# Design review: a nanobody against thioredoxin-2

The target was thioredoxin-2 from an ecdysozoan, a member of the thioredoxin family of small redox proteins.

Target sequence: MVGEVCLIENLEDLTSKLEKAGDKLVVIDFFAIWCGPCKMIGPKVAELAKEMEDVIFLKVDVDECEDVAAQYQISSMPTFVFIKNSKVLESFAGANYDKLKNTIQKHK

The starting binder was a 115-residue nanobody: QVQLVESGGALVQPGGSLRLSCAASGFAASTPANRWYRQAPGKEREWVAGMSKSGKFTSYEDSVKGRFTISRDDARNTVYLQMNSLKPEDTAVYYCNVDLGREYWGQGTQVTVSS

In silico complex, binder last:
Amino acid sequence: MVGEVCLIENLEDLTSKLEKAGDKLVVIDFFAIWCGPCKMIGPKVAELAKEMEDVIFLKVDVDECEDVAAQYQISSMPTFVFIKNSKVLESFAGANYDKLKNTIQKHK
Amino acid sequence: QVQLVESGGALVQPGGSLRLSCAASGFAASTPANRWYRQAPGKEREWVAGMSKSGKFTSYEDSVKGRFTISRDDARNTVYLQMNSLKPEDTAVYYCNVDLGREYWGQGTQVTVSS
Repeated sequence: MVGEVCLIENLEDLTSKLEKAGDKLVVIDFFAIWCGPCKMIGPKVAELAKEMEDVIFLKVDVDECEDVAAQYQISSMPTFVFIKNSKVLESFAGANYDKLKNTIQKHK
Repeated sequence: QVQLVESGGALVQPGGSLRLSCAASGFAASTPANRWYRQAPGKEREWVAGMSKSGKFTSYEDSVKGRFTISRDDARNTVYLQMNSLKPEDTAVYYCNVDLGREYWGQGTQVTVSS
């Protein structure tokens, strides 16, 4: 989990990961395998996960986990959701790496 | 046999609109995600838009966001790309594409945006 972007299998898996995160910032990357911008930013998110051991990085395939995507009202990809202590701090859509980095720094 | 046939490409003035069609046969278009790509002269083929198999989730390349809309008519087994506010930069051959264990492509349809 630390040092990598962990693929979420279902809603129960997400709930468990959020509970285990303690007070660390959790970043969820909502993606799809057919989404071009998701493919472009994915390697960069993986690099951040390796650099930022104090941040938990998760990813959710919206096609495989539609219930999770619906709970977070996801409609476009990529969407990044920022969570601390199981509460959503903010979210944004789009493959904007600078915004991703700045938002992580803001909340970690 | 899986087949995709694009149509609707045309010569259009900047600011104009076109709707591209991708008629699918040999499979239900709702089975995989549906994707549109384009290739301008001298450039690599680039992803333009995609839609999940359920139709609930879409994504667009930044330069077309807000101007292009992907949709699907399951009764006609056809995927569409509605293109509005067309710019010369949108000039390309447009391809629809699916992955059913291997990728399948149509032959493409030419869109030319010229004043």

The site comprised three patches of the target. W34 and C35 lay in a loop leading into helical G36 and P37. V62, D63 and E64 lay in a second loop beside helical E66, and I74, S75, S76 and M77 in a third. Numbering runs sequentially along each chain and follows no antibody scheme. All structures and binding outcomes here were computed, and none was measured.

## 1. G50I

Binder G50, in CDR2, only grazed target W34. The predicted outcome of G50I for engagement of the target was a large loss against the starting design. No reliable pose emerged. Glycine has no side chain, so the likely explanation was a lack of room for isoleucine beside the tryptophan.

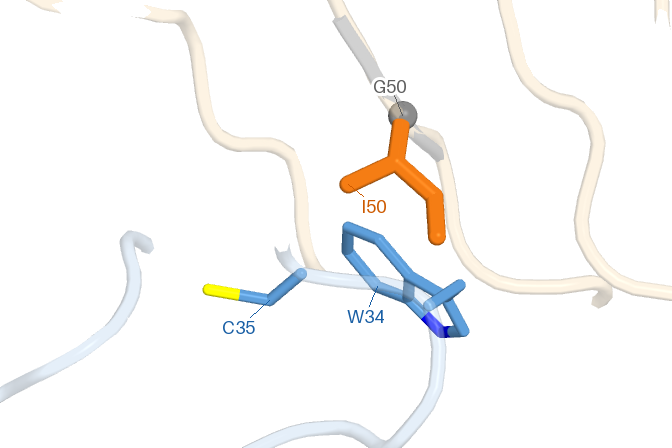
G50I laid onto the earlier pose near target W34 and C35, with the old residue in gray, the new side chain in orange and target residues in blue. These views use one predicted model apiece and draw its polar contacts as dashes; the description keeps to bonds found in a majority of the models.

## 2. G50D

This variant put an acid at the same glycine, at the edge of target W34. Where G50D was made, predicted affinity fell steeply, and the binder could not be placed with confidence. A polar residue fared no better than a hydrophobic one, which suggested a problem of space. The starting design remained the running best.

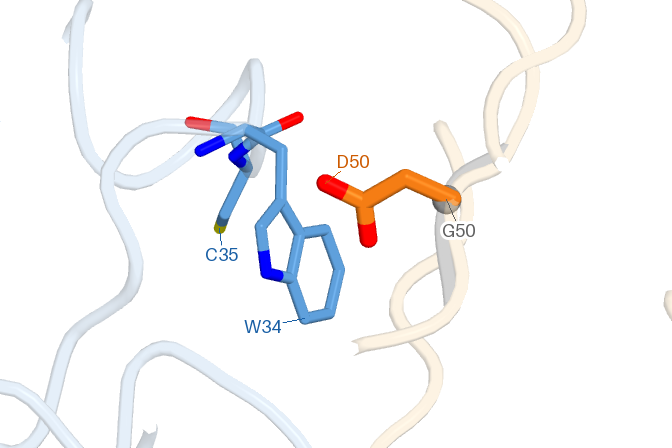
G50D laid onto the earlier pose near target W34 and C35.

## 3. S54A+T58I

In CDR2, binder S54 hydrogen-bonded to target E66, and the backbone of T58 paired with that of target S75. Checked in silico, S54A+T58I looked like a downgrade and was dropped. A54 kept no consistent contact, while I58 merely brushed target W34, S75, S76 and M77, without the backbone bond. Either lost bond could have mattered, and the paired replacements could not be separated.

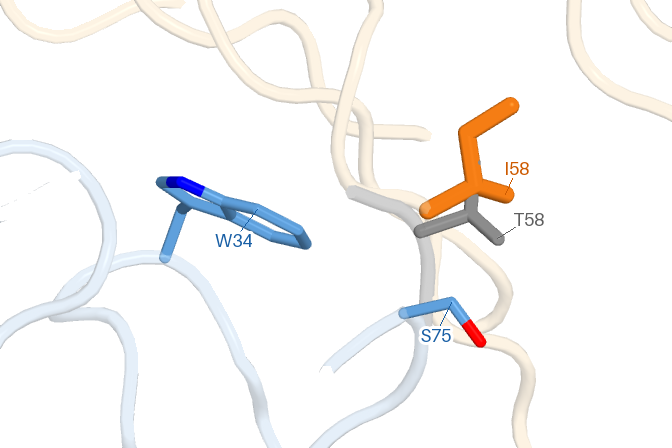
T58I with target W34 and S75.

## 4. R35T+S59T

Binder R35, in CDR1, rested on target W34, close to the like charge of target K39. Binder S59, in CDR2, lay against target W34 and C35 and hydrogen-bonded to the M77 backbone. Together, R35T+S59T worsened predicted binding.

Both threonines touched W34, and T59 kept the backbone bond while trading contact with C35 for M77. Binder K53 gained contact with target D63 and a salt bridge to E64, but binder T58 lost its pairing with target S75. That loss may have outweighed the new salt bridge and the relief of charge repulsion. Neither replacement was kept.

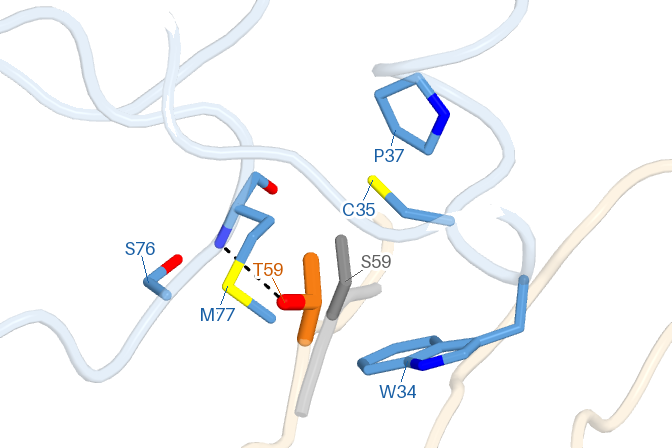
S59T with target W34, C35, P37, S76 and M77.

## 5. M51V+T58F

Binder M51, in CDR2, had only marginal contact with target W34, and T58 made the backbone bond to target S75. After M51V+T58F, the binder showed a predicted gain in affinity, and this variant became the running best.

V51 remained marginal, but F58 made backbone hydrogen bonds to both S75 and M77. Binder framework residue W47 gained contact with target W34 as binder S52 eased away from it, and the K53 backbone bonded to target D63. Since the bonds at 58 involved the main chain, better seating of CDR2 was a plausible cause, though neither replacement could be credited alone.

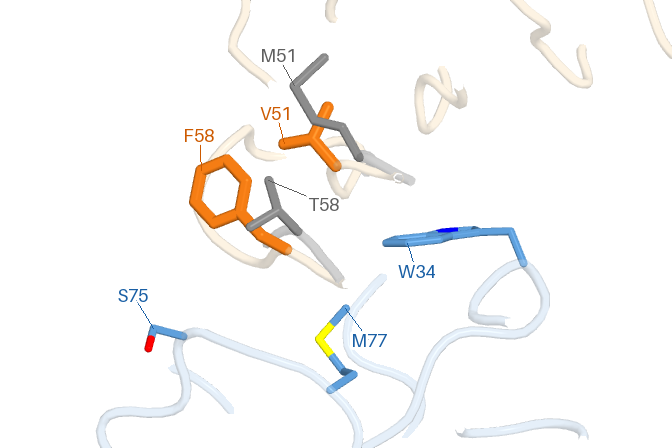
M51V+T58F with target W34, S75 and M77.

## 6. S52N+K56T

In CDR2, binder S52 lightly touched target W34, V62 and D63, and K56 formed a salt bridge with target E66. The computed outcome of S52N+K56T was a large loss against the running best, with no dependable pose. Threonine could not supply the lysine's charge, and asparagine may have crowded its neighbours. Either could have been responsible.

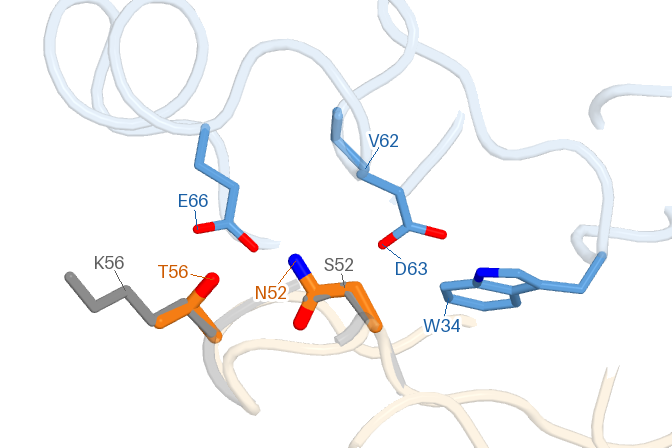
S52N+K56T with target W34, V62, D63 and E66.

## 7. S52L

Here binder S52, which skimmed target W34, V62 and D63, was replaced alone. With S52L, modelled affinity dropped sharply, and again no convincing complex formed. Leucine might have suited the tryptophan and valine chemically, but the space they shared with D63 was probably too tight.

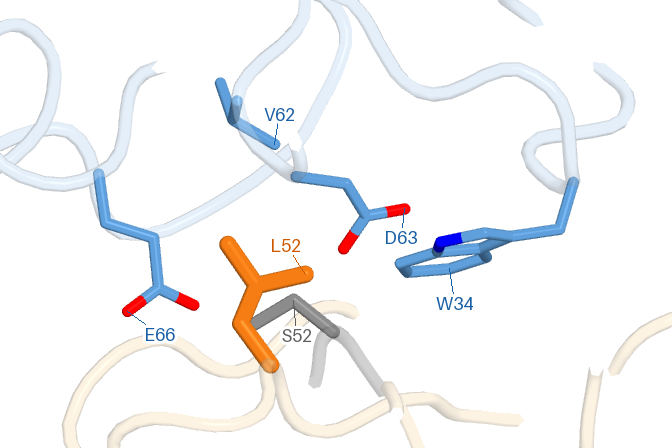
S52L with target W34, V62, D63 and E66.

## 8. S52D

The same serine, between target W34, V62 and D63, became a short acid. In silico, S52D looked like a step down from the running best. D52 lay against W34 but close to the negative charges of target D63 and E66. Binder K53 lost its contacts with D63 and its salt bridge to E64, and binder R35 again neared target K39. Repulsion from the acidic patch probably loosened this side of the interface.

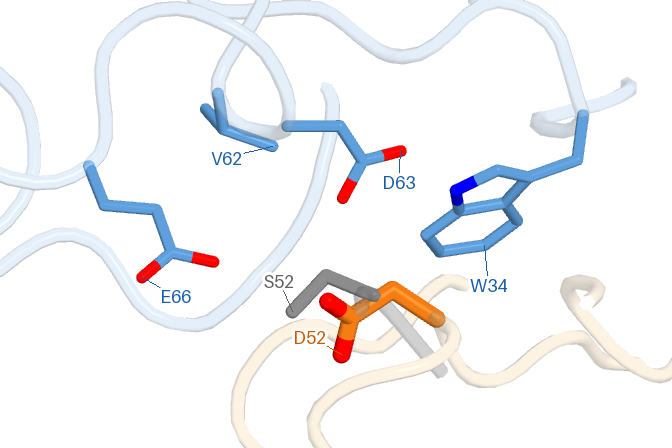
S52D with target W34, V62, D63 and E66.

## 9. R35S

Binder R35 lay against target W34 in the running best. Shortening it with R35S worsened predicted binding. S35 scarcely reached the tryptophan. Binder S52 closed on W34, and S54 exchanged its packing against target E66 for a hydrogen bond, but these adjustments did not compensate. The long arginine side chain probably gave W34 useful cover.

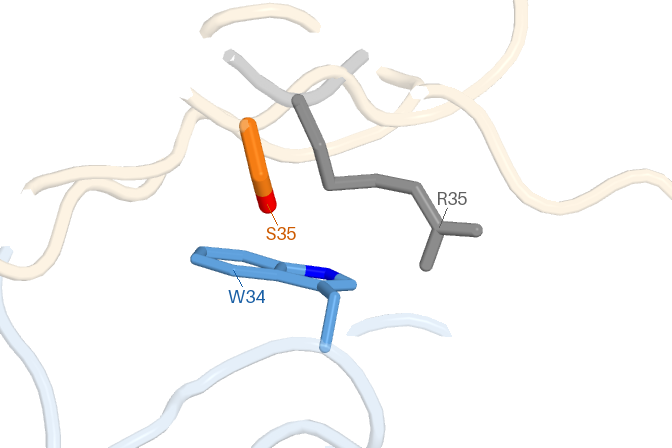
R35S with target W34.

## 10. S52E

This variant put a longer acid in place of binder S52 and its light contacts with target W34, V62 and D63. After S52E, the binder showed a large predicted loss in affinity relative to the running best, and its placement was uncertain. Glutamate likely combined the bulk problem of leucine with the charge problem of aspartate.

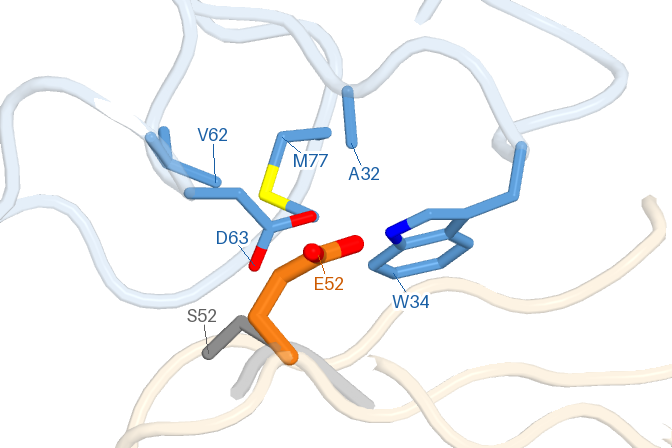
S52E laid onto the earlier pose near target A32, W34, V62, D63 and M77.

## 11. F57V

Binder F57, in CDR2, lay against target V62, E66, A69, I74 and M77. The predicted outcome of F57V was a large improvement, and it joined M51V+T58F in the running best.

V57 kept V62, I74 and M77, gave up E66 and A69, and added S75 and S76. Binder S59 lost its packing against target W34. The compact valine apparently fitted the hydrophobic patch better than the ring had, perhaps letting CDR2 settle against the target's 74–77 loop.

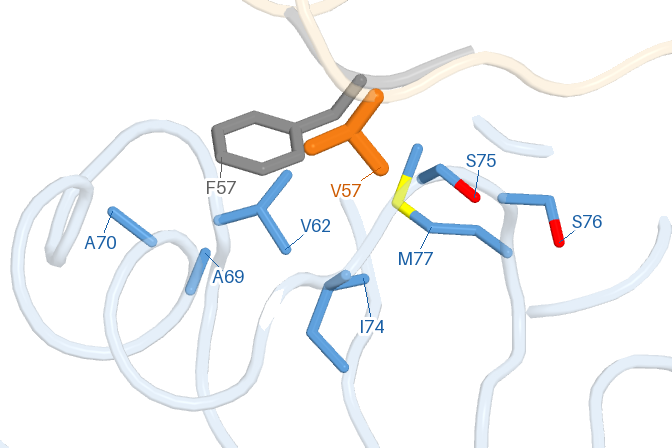
F57V with target V62, A69, A70, I74, S75, S76 and M77.

## 12. G50H+S59T

Binder G50 still grazed target W34, while S59 touched target C35 and M77 and bonded to the M77 backbone. Where G50H+S59T was made, predicted affinity fell far below the running best.

The pose shifted. H50 met W34 and hydrogen-bonded to target D63, and T59 touched target I74, S75 and M77 without the backbone bond. Binder S52 gained a bond to target E66, but binder A33 left W34, and W47 abandoned target G36 and P37 while picking up M77. Given the earlier results at 50, histidine probably displaced the binder, although S59T may have contributed.

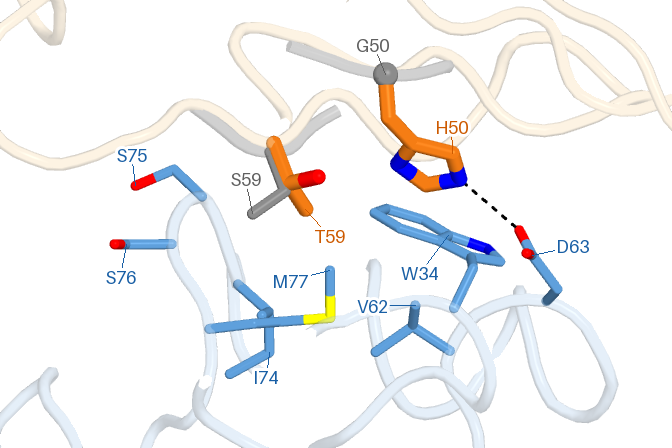
G50H+S59T, with the old binder laid onto the new pose, near target W34, V62, D63 and I74–M77.

## 13. V51I+F58V

Binder V51 was barely in contact with target W34, and F58 paired through its backbone with target S75 and M77. Checked in silico, V51I+F58V looked like a wash, so the running best stood. I51 stayed peripheral and V58 retained both backbone partners. An aromatic ring at 58 thus appeared unnecessary, at least alongside I51.

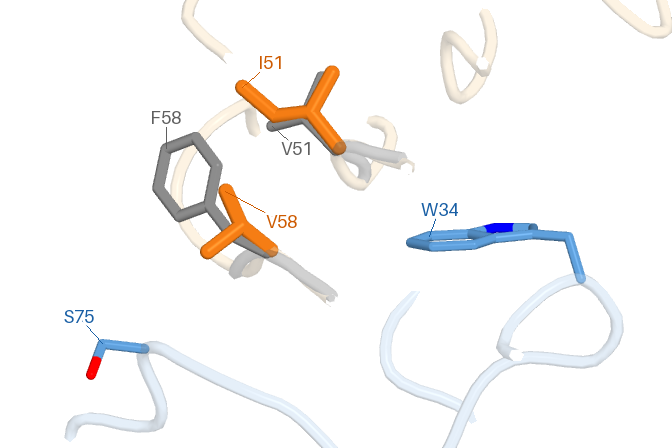
V51I+F58V with target W34 and S75.

## 14. G50F+S54I

Binder G50 bordered target W34, and S54 rested against target E66. The combination G50F+S54I greatly worsened predicted binding and left no trustworthy pose. A large ring at 50 fitted the pattern of crowding there, but a hydrophobic isoleucine beside E66 could also have hurt.

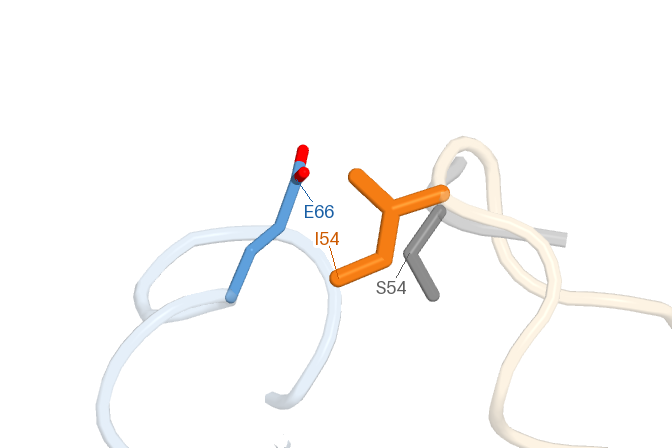
S54I laid onto the earlier pose near target E66.

## 15. F58H

Binder F58 held the backbone bonds to target S75 and M77. After F58H, the binder showed a large predicted loss in affinity relative to the running best. H58 kept both partners, and the only contact lost was between binder A33 and target W34. The contacts did not explain so large a drop.

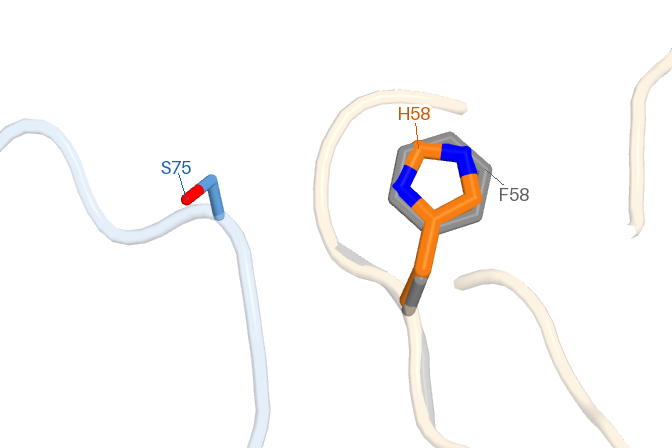
F58H with target S75.

## 16. S54R

Binder S54 sat against target E66. The computed outcome of S54R was a loss, and it was not kept. R54 touched E66 and reached target A70 but formed no salt bridge. The long, charged side chain may have been constrained without gaining a proper partner.

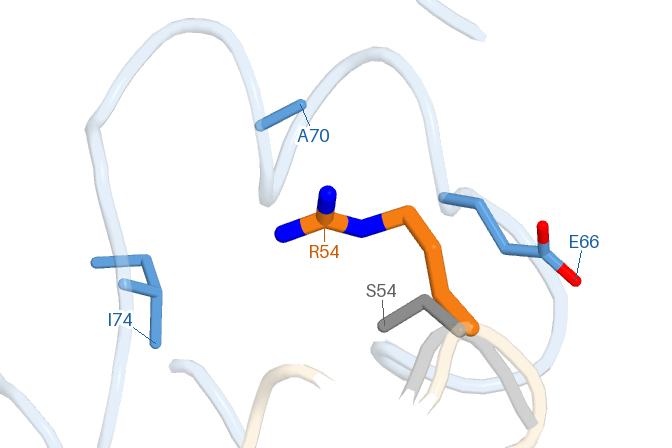
S54R with target E66, A70 and I74.

## The final design

The best design came from variant 11 and carried M51V+F57V+T58F. Its predicted binding was far better than that of the starting design, and its interface was modelled with confidence.

Final sequence: QVQLVESGGALVQPGGSLRLSCAASGFAASTPANRWYRQAPGKEREWVAGVSKSGKVFSYEDSVKGRFTISRDDARNTVYLQMNSLKPEDTAVYYCNVDLGREYWGQGTQVTVSS

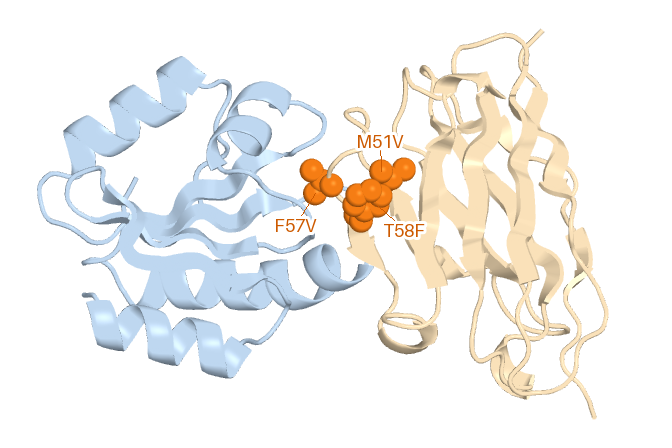
The final complex, with the target in pale blue, the binder in pale orange and side chains that differ from the start as orange spheres.

## What this target wants from a binder

The predictions favored covering target W34 with binder A33, R35 and W47, with W47 also spanning target C35, G36 and P37. Both variants that shortened R35 lost ground.

Along the target's 74–77 loop, they favored a compact hydrophobic residue at binder 57, where valine also reached target V62 and gave the clearest single gain. Binder 58 supplied backbone bonds to target S75 and M77, with phenylalanine or valine acceptable but histidine disfavored. Serine at 59 bonded to the M77 backbone, and neither variant with threonine there helped. Binder 51 appeared to accept valine or isoleucine.

At the acidic patch, the favored arrangement had binder K53 engaging target D63 and E64, and a small serine at 54 against target E66. Above all, the predictions favored keeping glycine at binder 50 and serine at 52, avoiding bulk at either and negative charge facing target D63 and E66.